# Fitting a nanobody to a DUF2490 protein

A surface crowded with lysines poses an awkward chemical problem. Each lysine is a flexible hydrocarbon chain tipped with a charge that prefers water, and a binder has to compensate for any water it displaces. This site, spread over the strands and loops of a DUF2490 domain-containing protein from Bacteroidota, mixed lysines with polar and hydrophobic residues.

All structures and binding outcomes here were predictions from modelled interfaces, not measurements.

Target sequence: MLRTSLFLFLGILFYCNGFAQIAPPGLGETNTAGWFAFGIKQKLNKKETLQSTSFAGLGTISNPDNANLFQKPSIYVVTEEITHHFKPNWKYSLAASYRWQNKYKTAAPYELDNPKARQEIRFYGKFTYLKSFEKMAYSFTYRPELRFFYNPDFSLPEETTEFRSRLKAQIAFTVNSLKTHKIIAATEALFATNKTEQWDKLKYKESRLSLYYSIAIPKQKITLNMGYMNNILGKKFSKCVHYIAFDVVLKNPFSKK

Starting nanobody (VHH), 121 residues: QWQLVESGGGLVQAGGSLRLSCTASGFDFSLAYMGWYRQTAGNEREWVAWINGNGGTSYADSVKGRFTISRDNAKNTVYLQMNSLKPEDTAVYYCAATSPLDIFDRTFDYWGQGTPVTVSS

In silico complex, binder last:
Amino acid sequence: MLRTSLFLFLGILFYCNGFAQIAPPGLGETNTAGWFAFGIKQKLNKKETLQSTSFAGLGTISNPDNANLFQKPSIYVVTEEITHHFKPNWKYSLAASYRWQNKYKTAAPYELDNPKARQEIRFYGKFTYLKSFEKMAYSFTYRPELRFFYNPDFSLPEETTEFRSRLKAQIAFTVNSLKTHKIIAATEALFATNKTEQWDKLKYKESRLSLYYSIAIPKQKITLNMGYMNNILGKKFSKCVHYIAFDVVLKNPFSKK
Amino acid sequence: QWQLVESGGGLVQAGGSLRLSCTASGFDFSLAYMGWYRQTAGNEREWVAWINGNGGTSYADSVKGRFTISRDNAKNTVYLQMNSLKPEDTAVYYCAATSPLDIFDRTFDYWGQGTPVTVSS
């Protein structure tokens, strides 16, 4: 039973399956990637309709020709997101994010490029429909985002700006009677337009499929999320990047019991 | 402060009916998922029914067709109408609320004190 279930799970991974909780950022063309994040979700009002989500994350990547997901550091992320639950099944968010992403050469020995990194300031919104049942919940999210890019010295690179339109569907299943363990599956499609001298056409860029296991520890106000993401790049679906992801979220650490 | 206060429990004969009430304060009741749970001595709490802010309902199989959950947002009150009661329904009944922030996560941080229900044969 367990060996059969593990074998089927591994088979699914090779065919580009999976879903996420604090989703990894896309790290470009590589073979495997790691994502590690820490976040705080803090209610902002007594009616519990406004929430801050603050997080920091670290991504690592392999070289293109191996599967060592710890080979080299790739990205550093900090984000602040404010969410408003304004109707029973609806919420929206506004957010800002800063990112530092290392750039590596595509030829062996895969050293840092020049410039060695790209900085990004990002602003995004989310509009989410969500519905919850006794043992499962689902959501659909539209995420428009605007990305501003800078060289390490804050000079402008050739590509200065990107707009992305992101569509995500997520489903969660409660797997224990205390409702502290969940399996979370998600799929997301990303469309983008970029500015170099002019804006190019809005086009499909990538999909992300993820599978997470989530563990809530209510007494300590902690949630642990572990998972896999498959990032499918380009229209031909010829390149998949495999992510292993882990995050820790504190819930309401600054509130009275 | 979030507060939930149950009432309406008591002793009833098998086949009878009873209506439980739970009055809530300290949160936006219209956005919250409200639920009823029950517990017998030595056992874990058992989910009975939920109602969302739009009035959508869900029931445990053991009570489907006999129990009805409803809400009155003007009174910040959720009800459990229990019909065709059986001795197996004997338990302490708890009102629970899920914060709007936690609807997807389904963690229950807010509980009432419980109201006992005894169904005699």

Numbering ran sequentially along each chain, without an antibody scheme. Each variant was made from the reference, the best design up to that point, and all substitutions were in the binder.

## CDR1 and its neighbouring loops

When p.Leu31Tyr was introduced into the starting design, predicted binding declined. In CDR1, Leu31 had rested against the target's Thr49, Lys87 and Pro88. The larger tyrosine may have fitted poorly in this setting, but the variant had no reliable pose to inspect.

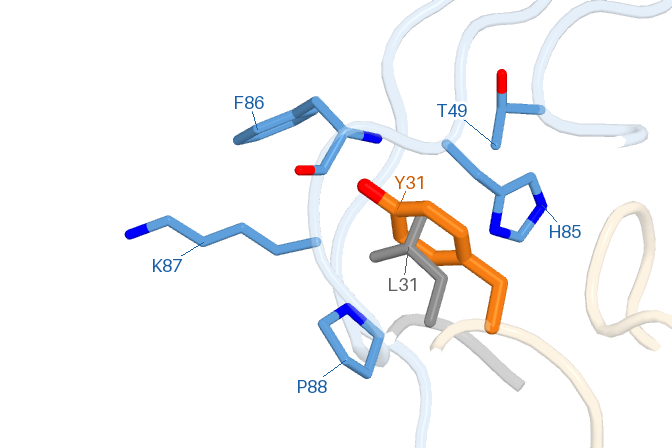
The p.Leu31Tyr site, with the old side chain in gray, the new one in orange and target residues, including Thr49, Lys87 and Pro88, in blue. Each close-up shows one of several predicted models, with close polar atoms joined by dashes; the text follows the consensus of the predictions, so the two can differ.

Against the same reference, p.Phe27Tyr + p.Asp28Tyr + p.Arg106Lys was predicted to make a poorer binder. CDR1's Asp28 had leaned on target Lys47, which Phe27 only grazed. CDR3's Arg106 had hydrogen-bonded to target Ser132 and the backbone of Phe133 and Glu134. Lysine cannot easily reproduce arginine's spread of hydrogen bonds, although an uncertain pose left the cause open.

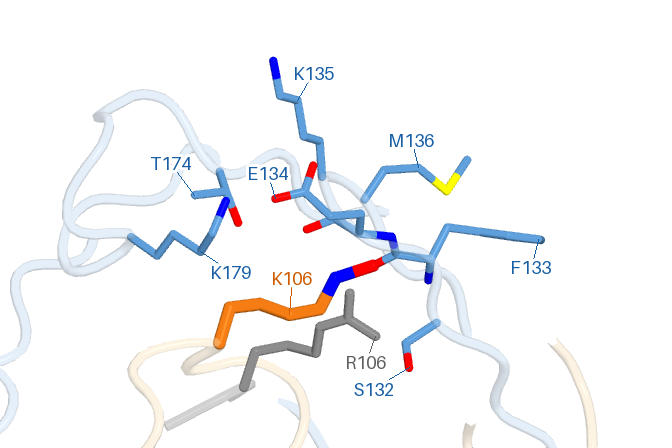
The p.Arg106Lys site beside target Ser132, Phe133, Glu134 and Lys179.

The binder was next modified through p.Ser99Phe, and its computed affinity fell. Ser99 in CDR3 had hydrogen-bonded to target Glu48. No dependable pose emerged, but replacing a hydroxyl with a bulky nonpolar ring plausibly made a poor neighbour for that carboxylate.

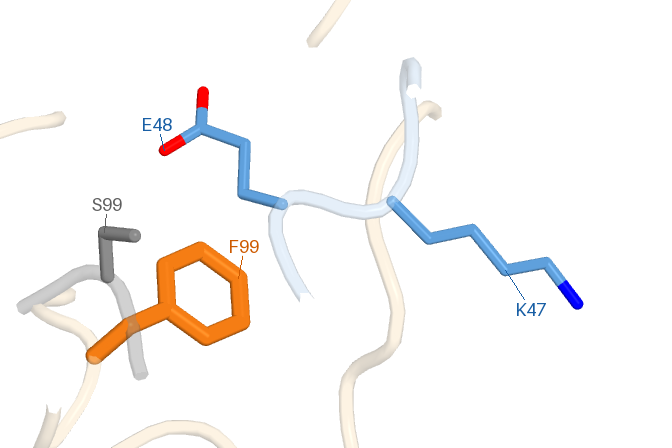
The p.Ser99Phe variant laid onto the reference pose, near target Lys47 and Glu48.

When p.Tyr33Phe + p.Trp50Tyr + p.Asn52Val + p.Ser99Tyr altered all three CDRs, modelled binding weakened. The binder's Tyr33 had hydrogen-bonded to the backbone of target Ser132. In CDR2, Trp50 had covered target Phe133 and Glu134, and Asn52 had brushed target Lys131. Disturbing the polar contacts of Tyr33 and Ser99 was a possible cost, though the variant could not be placed with confidence.

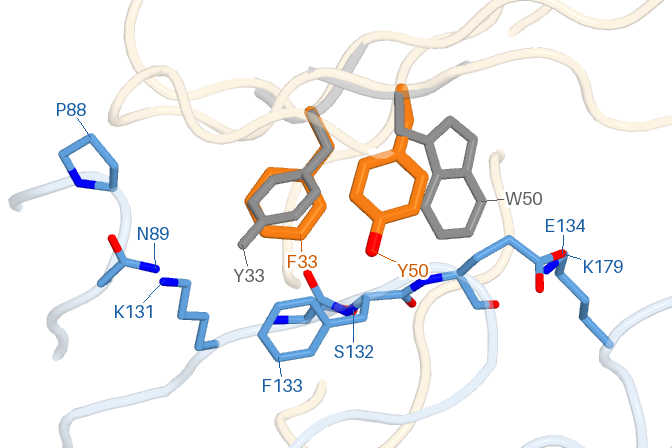
The p.Trp50Tyr and p.Tyr33Phe side chains laid onto the reference pose, near target Ser132, Phe133 and Glu134.

## CDR3 along the target's strands

Compared with the reference, still the starting design, p.Asp28Leu + p.Leu101Asp + p.Asp102Tyr + p.Phe104Tyr was expected to bind less well. The binder's Leu101 had nestled among target Lys43, Glu48, Thr49, Gln51 and His85. Its Asp102 had formed a salt bridge with target Lys251, and its Phe104 had lain against a target patch including Ala137 and Ala172. The new pose was unresolved, but putting an acid near Glu48 and removing a salt bridge could both have hurt.

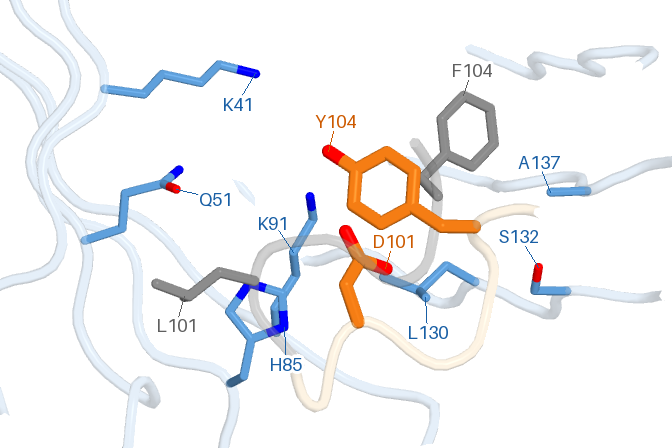
The p.Phe104Tyr and p.Leu101Asp side chains laid onto the reference pose, with target Gln51, His85 and Ala137.

CDR3 was then changed through p.Thr98Glu + p.Leu101Phe + p.Arg106Trp + p.Phe108Leu, and predicted affinity rose. Neither Thr98 nor Phe108 had held a steady contact, whereas Glu98 formed a salt bridge with target Lys179 and Leu108 met target Leu178 and Lys179. Phe101 occupied roughly the leucine's old site. Trp106 gave up arginine's hydrogen bonds to lie against target Ala137 and Lys182, its backbone bonding to the latter.

Arg106 had sat close to the like charge of target Lys179, so removing it and adding an acid probably improved the charge match, though no substitution could take sole credit. Despite losing the bond from Ser99 to target Glu48, this variant became the reference.

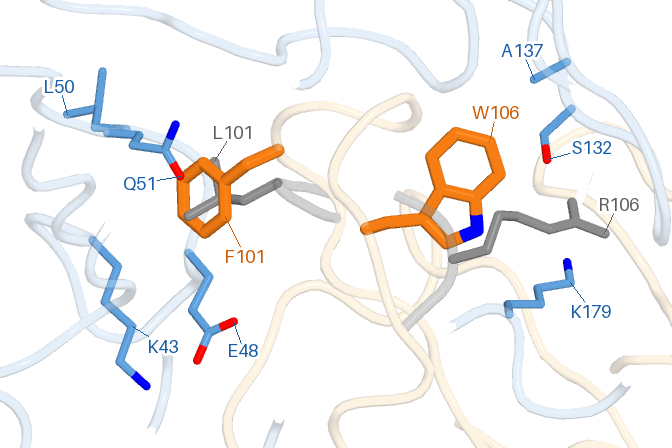
The p.Leu101Phe and p.Arg106Trp sites, with target Lys43, Leu50, Gln51, Ala137 and Lys179.

When p.Trp50Ala + p.Ile103Asn + p.Phe104Tyr was introduced, predicted binding declined sharply. The binder's Ile103 had touched target Leu130, Lys131, Ser132 and Ala137, while its Phe104 had spread across the strands carrying target Tyr138 and Ala172. Making both more polar while removing the Trp50 ring probably sacrificed hydrophobic packing, although there was no trustworthy pose to confirm it.

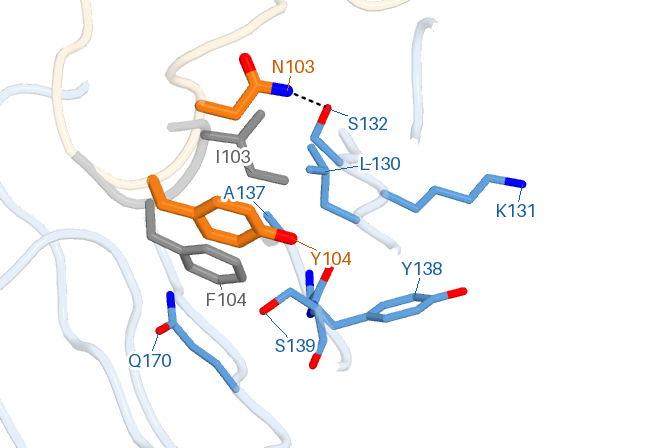
The p.Phe104Tyr and p.Ile103Asn sites, with target Leu130, Ala137, Tyr138 and Gln170.

## Around target His85 and Lys131

Against the reference, p.Leu31Tyr + p.Asn52Asp + p.Thr107Gly was predicted to make a better binder, and all three were carried forward. Tyr31 kept leucine's contacts, reached target His85 and hydrogen-bonded to the backbone of target Phe86. Asp52 turned a glancing contact with target Lys131 into a salt bridge. In CDR3, Gly107 only skimmed target Ala216, where threonine had packed.

The same tyrosine had been unfavourable alone in the starting design. Either its changed surroundings now suited it, or its companions outweighed its cost.

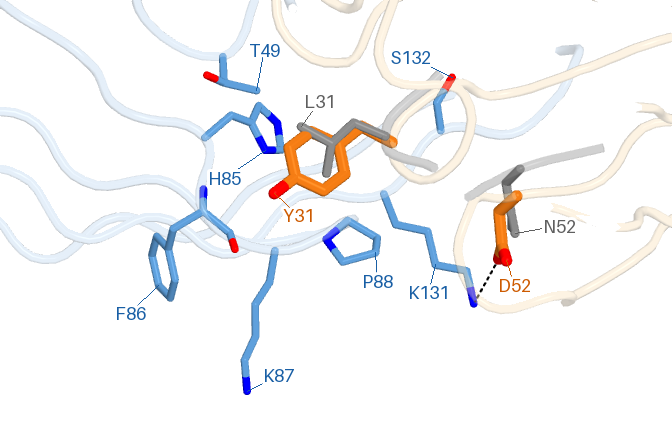
The p.Leu31Tyr and p.Asn52Asp sites, with target His85, Phe86, Pro88 and Lys131.

The new reference was modified through p.Tyr33Phe + p.Gly53Asp + p.Glu98Met + p.Phe101Arg, and computed affinity fell steeply. Phe33 lacked tyrosine's hydrogen bonds to target Asn89 and Ser132, and Asp53 in CDR2 found no steady partner. Met98 touched target Lys179 but could not pair with its charge. Of the target residues around Phe101, Arg101 retained only His85, perhaps because a positive charge was unwelcome near Lys43. The whole pose also shifted.

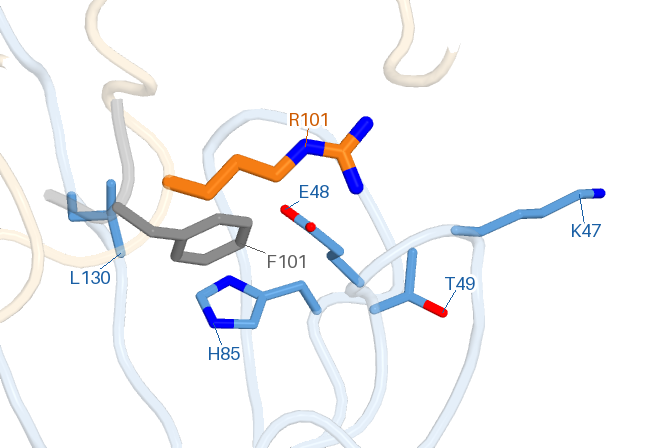
The p.Phe101Arg site near target Glu48, Thr49 and His85, with the old binder laid onto the new pose.

## CDR3 beside target Lys251

When p.Asp109Glu was introduced, modelled binding held steady, and the reference kept Asp109. Both acids formed a salt bridge with target Lys251, suggesting that the flexible lysine could accommodate either length.

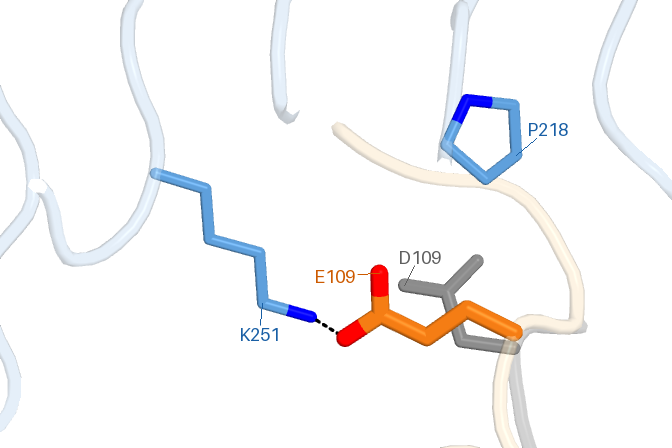
The p.Asp109Glu site beside target Pro218 and Lys251.

Against the reference, p.Tyr33Trp + p.Asp102Lys + p.Trp106Gln + p.Leu108Glu was predicted to leave a far poorer binder. The binder's Asp102 had bridged target Lys43 and Lys251, so reversing its charge probably brought repulsion. Trp106 by now lay on a patch including target Ile222, Val249 and Leu250, and Leu108 adjoined target Leu178, both unpromising places for polar replacements. Trp33 also lacked tyrosine's hydroxyl. Without a credible pose, these remained inferences.

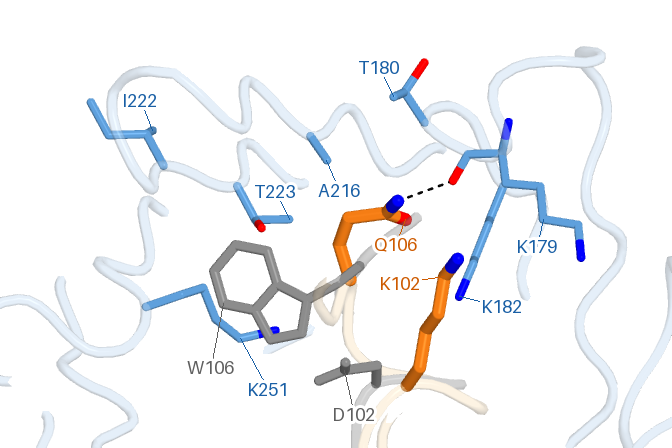
The p.Trp106Gln and p.Asp102Lys sites, with target Lys182, Ile222, Thr223 and Lys251.

## From target Lys47 across to Lys179

CDR1 was modified through p.Asp28Thr alone, and predicted affinity rose. Asp28 had only grazed target Lys47 and Thr49 in the reference. Thr28 hydrogen-bonded to the Lys47 backbone through both its own backbone and its side chain. A hydroxyl can donate a hydrogen bond where a carboxylate cannot, which may explain why it beat an acid even beside a lysine. Thr28 joined the reference.

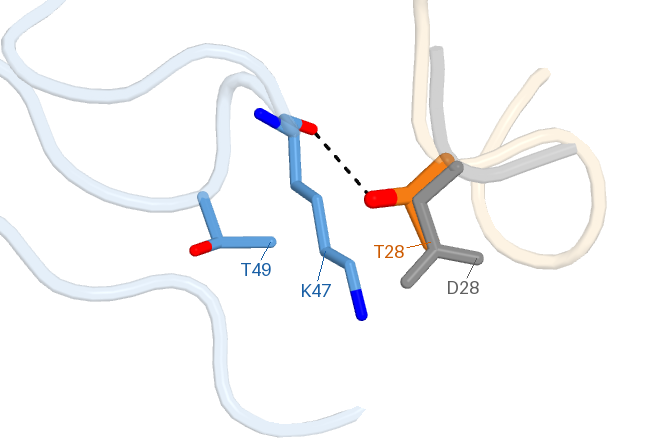
The p.Asp28Thr site beside target Lys47 and Thr49.

When p.Thr28Asp + p.Ser30Asn + p.Phe101Tyr was introduced, computed binding dropped markedly. Asp28 lost the bonds to target Lys47, and Asn30 lost serine's faint contact with target Pro88. Tyr101 kept only target His85 from phenylalanine's broad footprint, while the binder's Tyr31 also lost contacts. The added hydroxyl at 101 may have fitted badly, but undoing Thr28 probably contributed too.

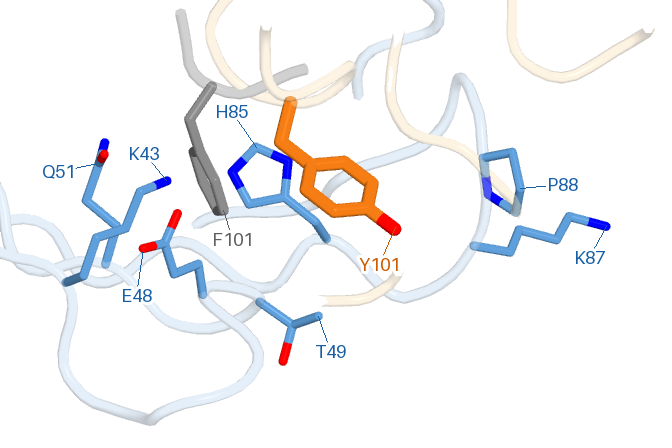
The p.Phe101Tyr site, with target Lys43, Thr49, Gln51 and His85.

Against the reference, p.Thr28Asp + p.Tyr31Leu + p.Asp52Ser + p.Trp106Asn was expected to make a much weaker binder. Asp28 and Leu31 stayed in contact but lacked their predecessors' side-chain hydrogen bonds. Ser52 gave up the salt bridge to target Lys131, and Asn106 scarcely reached the surface that tryptophan had covered. The losses probably compounded.

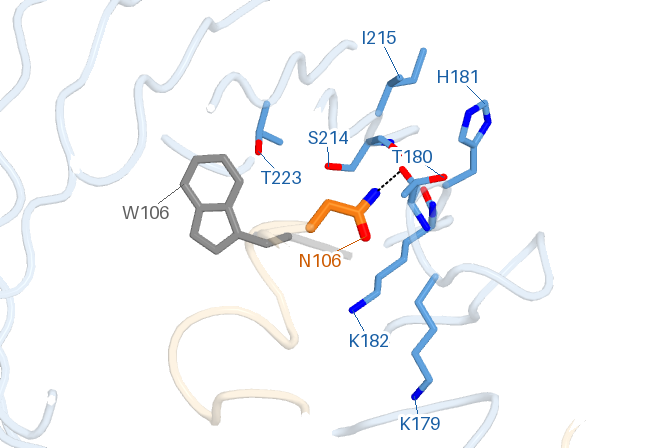
The p.Trp106Asn site, with target Lys179, Lys182 and Thr223.

The binder was modified through p.Glu98Asn, and its predicted affinity fell sharply. Glu98 had hydrogen-bonded to target Ser132 and paired with target Lys179, which the shorter, neutral asparagine merely brushed. Contacts also slipped at the binder's Thr28, Tyr33 and Trp50, suggesting that glutamate's charge and reach helped seat the wider interface.

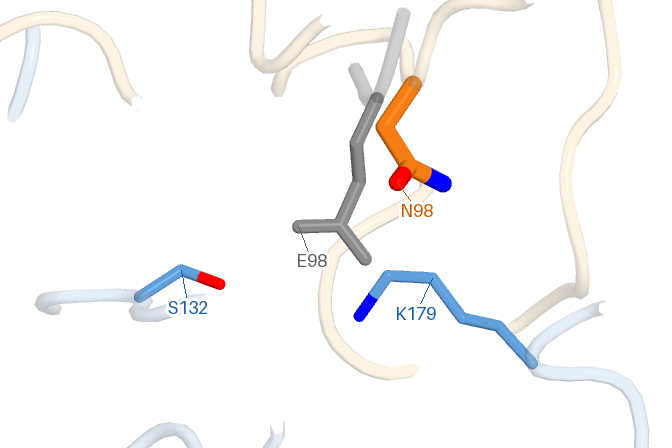
The p.Glu98Asn site beside target Ser132 and Lys179.

## The whole interface

The best design carried p.Asp28Thr + p.Leu31Tyr + p.Asn52Asp + p.Thr98Glu + p.Leu101Phe + p.Arg106Trp + p.Thr107Gly + p.Phe108Leu. It was predicted to bind far better than the start, with moderate confidence in its modelled interface.

Final sequence: QWQLVESGGGLVQAGGSLRLSCTASGFTFSYAYMGWYRQTAGNEREWVAWIDGNGGTSYADSVKGRFTISRDNAKNTVYLQMNSLKPEDTAVYYCAAESPFDIFDWGLDYWGQGTPVTVSS

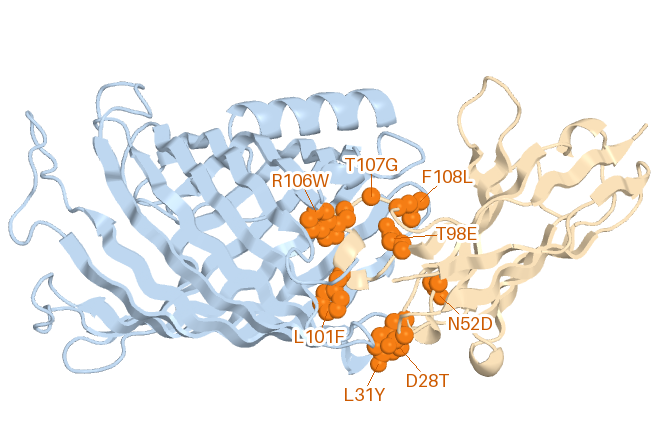
The final complex, with the target in pale blue, the binder in pale orange and side chains that differ from the start as orange spheres.

The predictions favoured a binder whose acids met particular target lysines: Glu98 with Lys179, Asp52 with Lys131, Asp102 with Lys43 and Lys251, and either acid at 109 with Lys251. They also favoured hydrophobic CDR3 side chains at Phe101, Ile103, Phe104, Trp106 and Leu108, and CDR1 hydroxyls at Thr28, Tyr33 and, depending on context, Tyr31. Single substitutions supported Glu98 and Thr28 most directly, while most other preferences rested on combined changes.

The changes to avoid, by the same predictions, were neutralising or reversing the paired acids, making the hydrophobic positions more polar, shrinking Trp50 and, at least in the starting design, putting an aromatic ring at 99.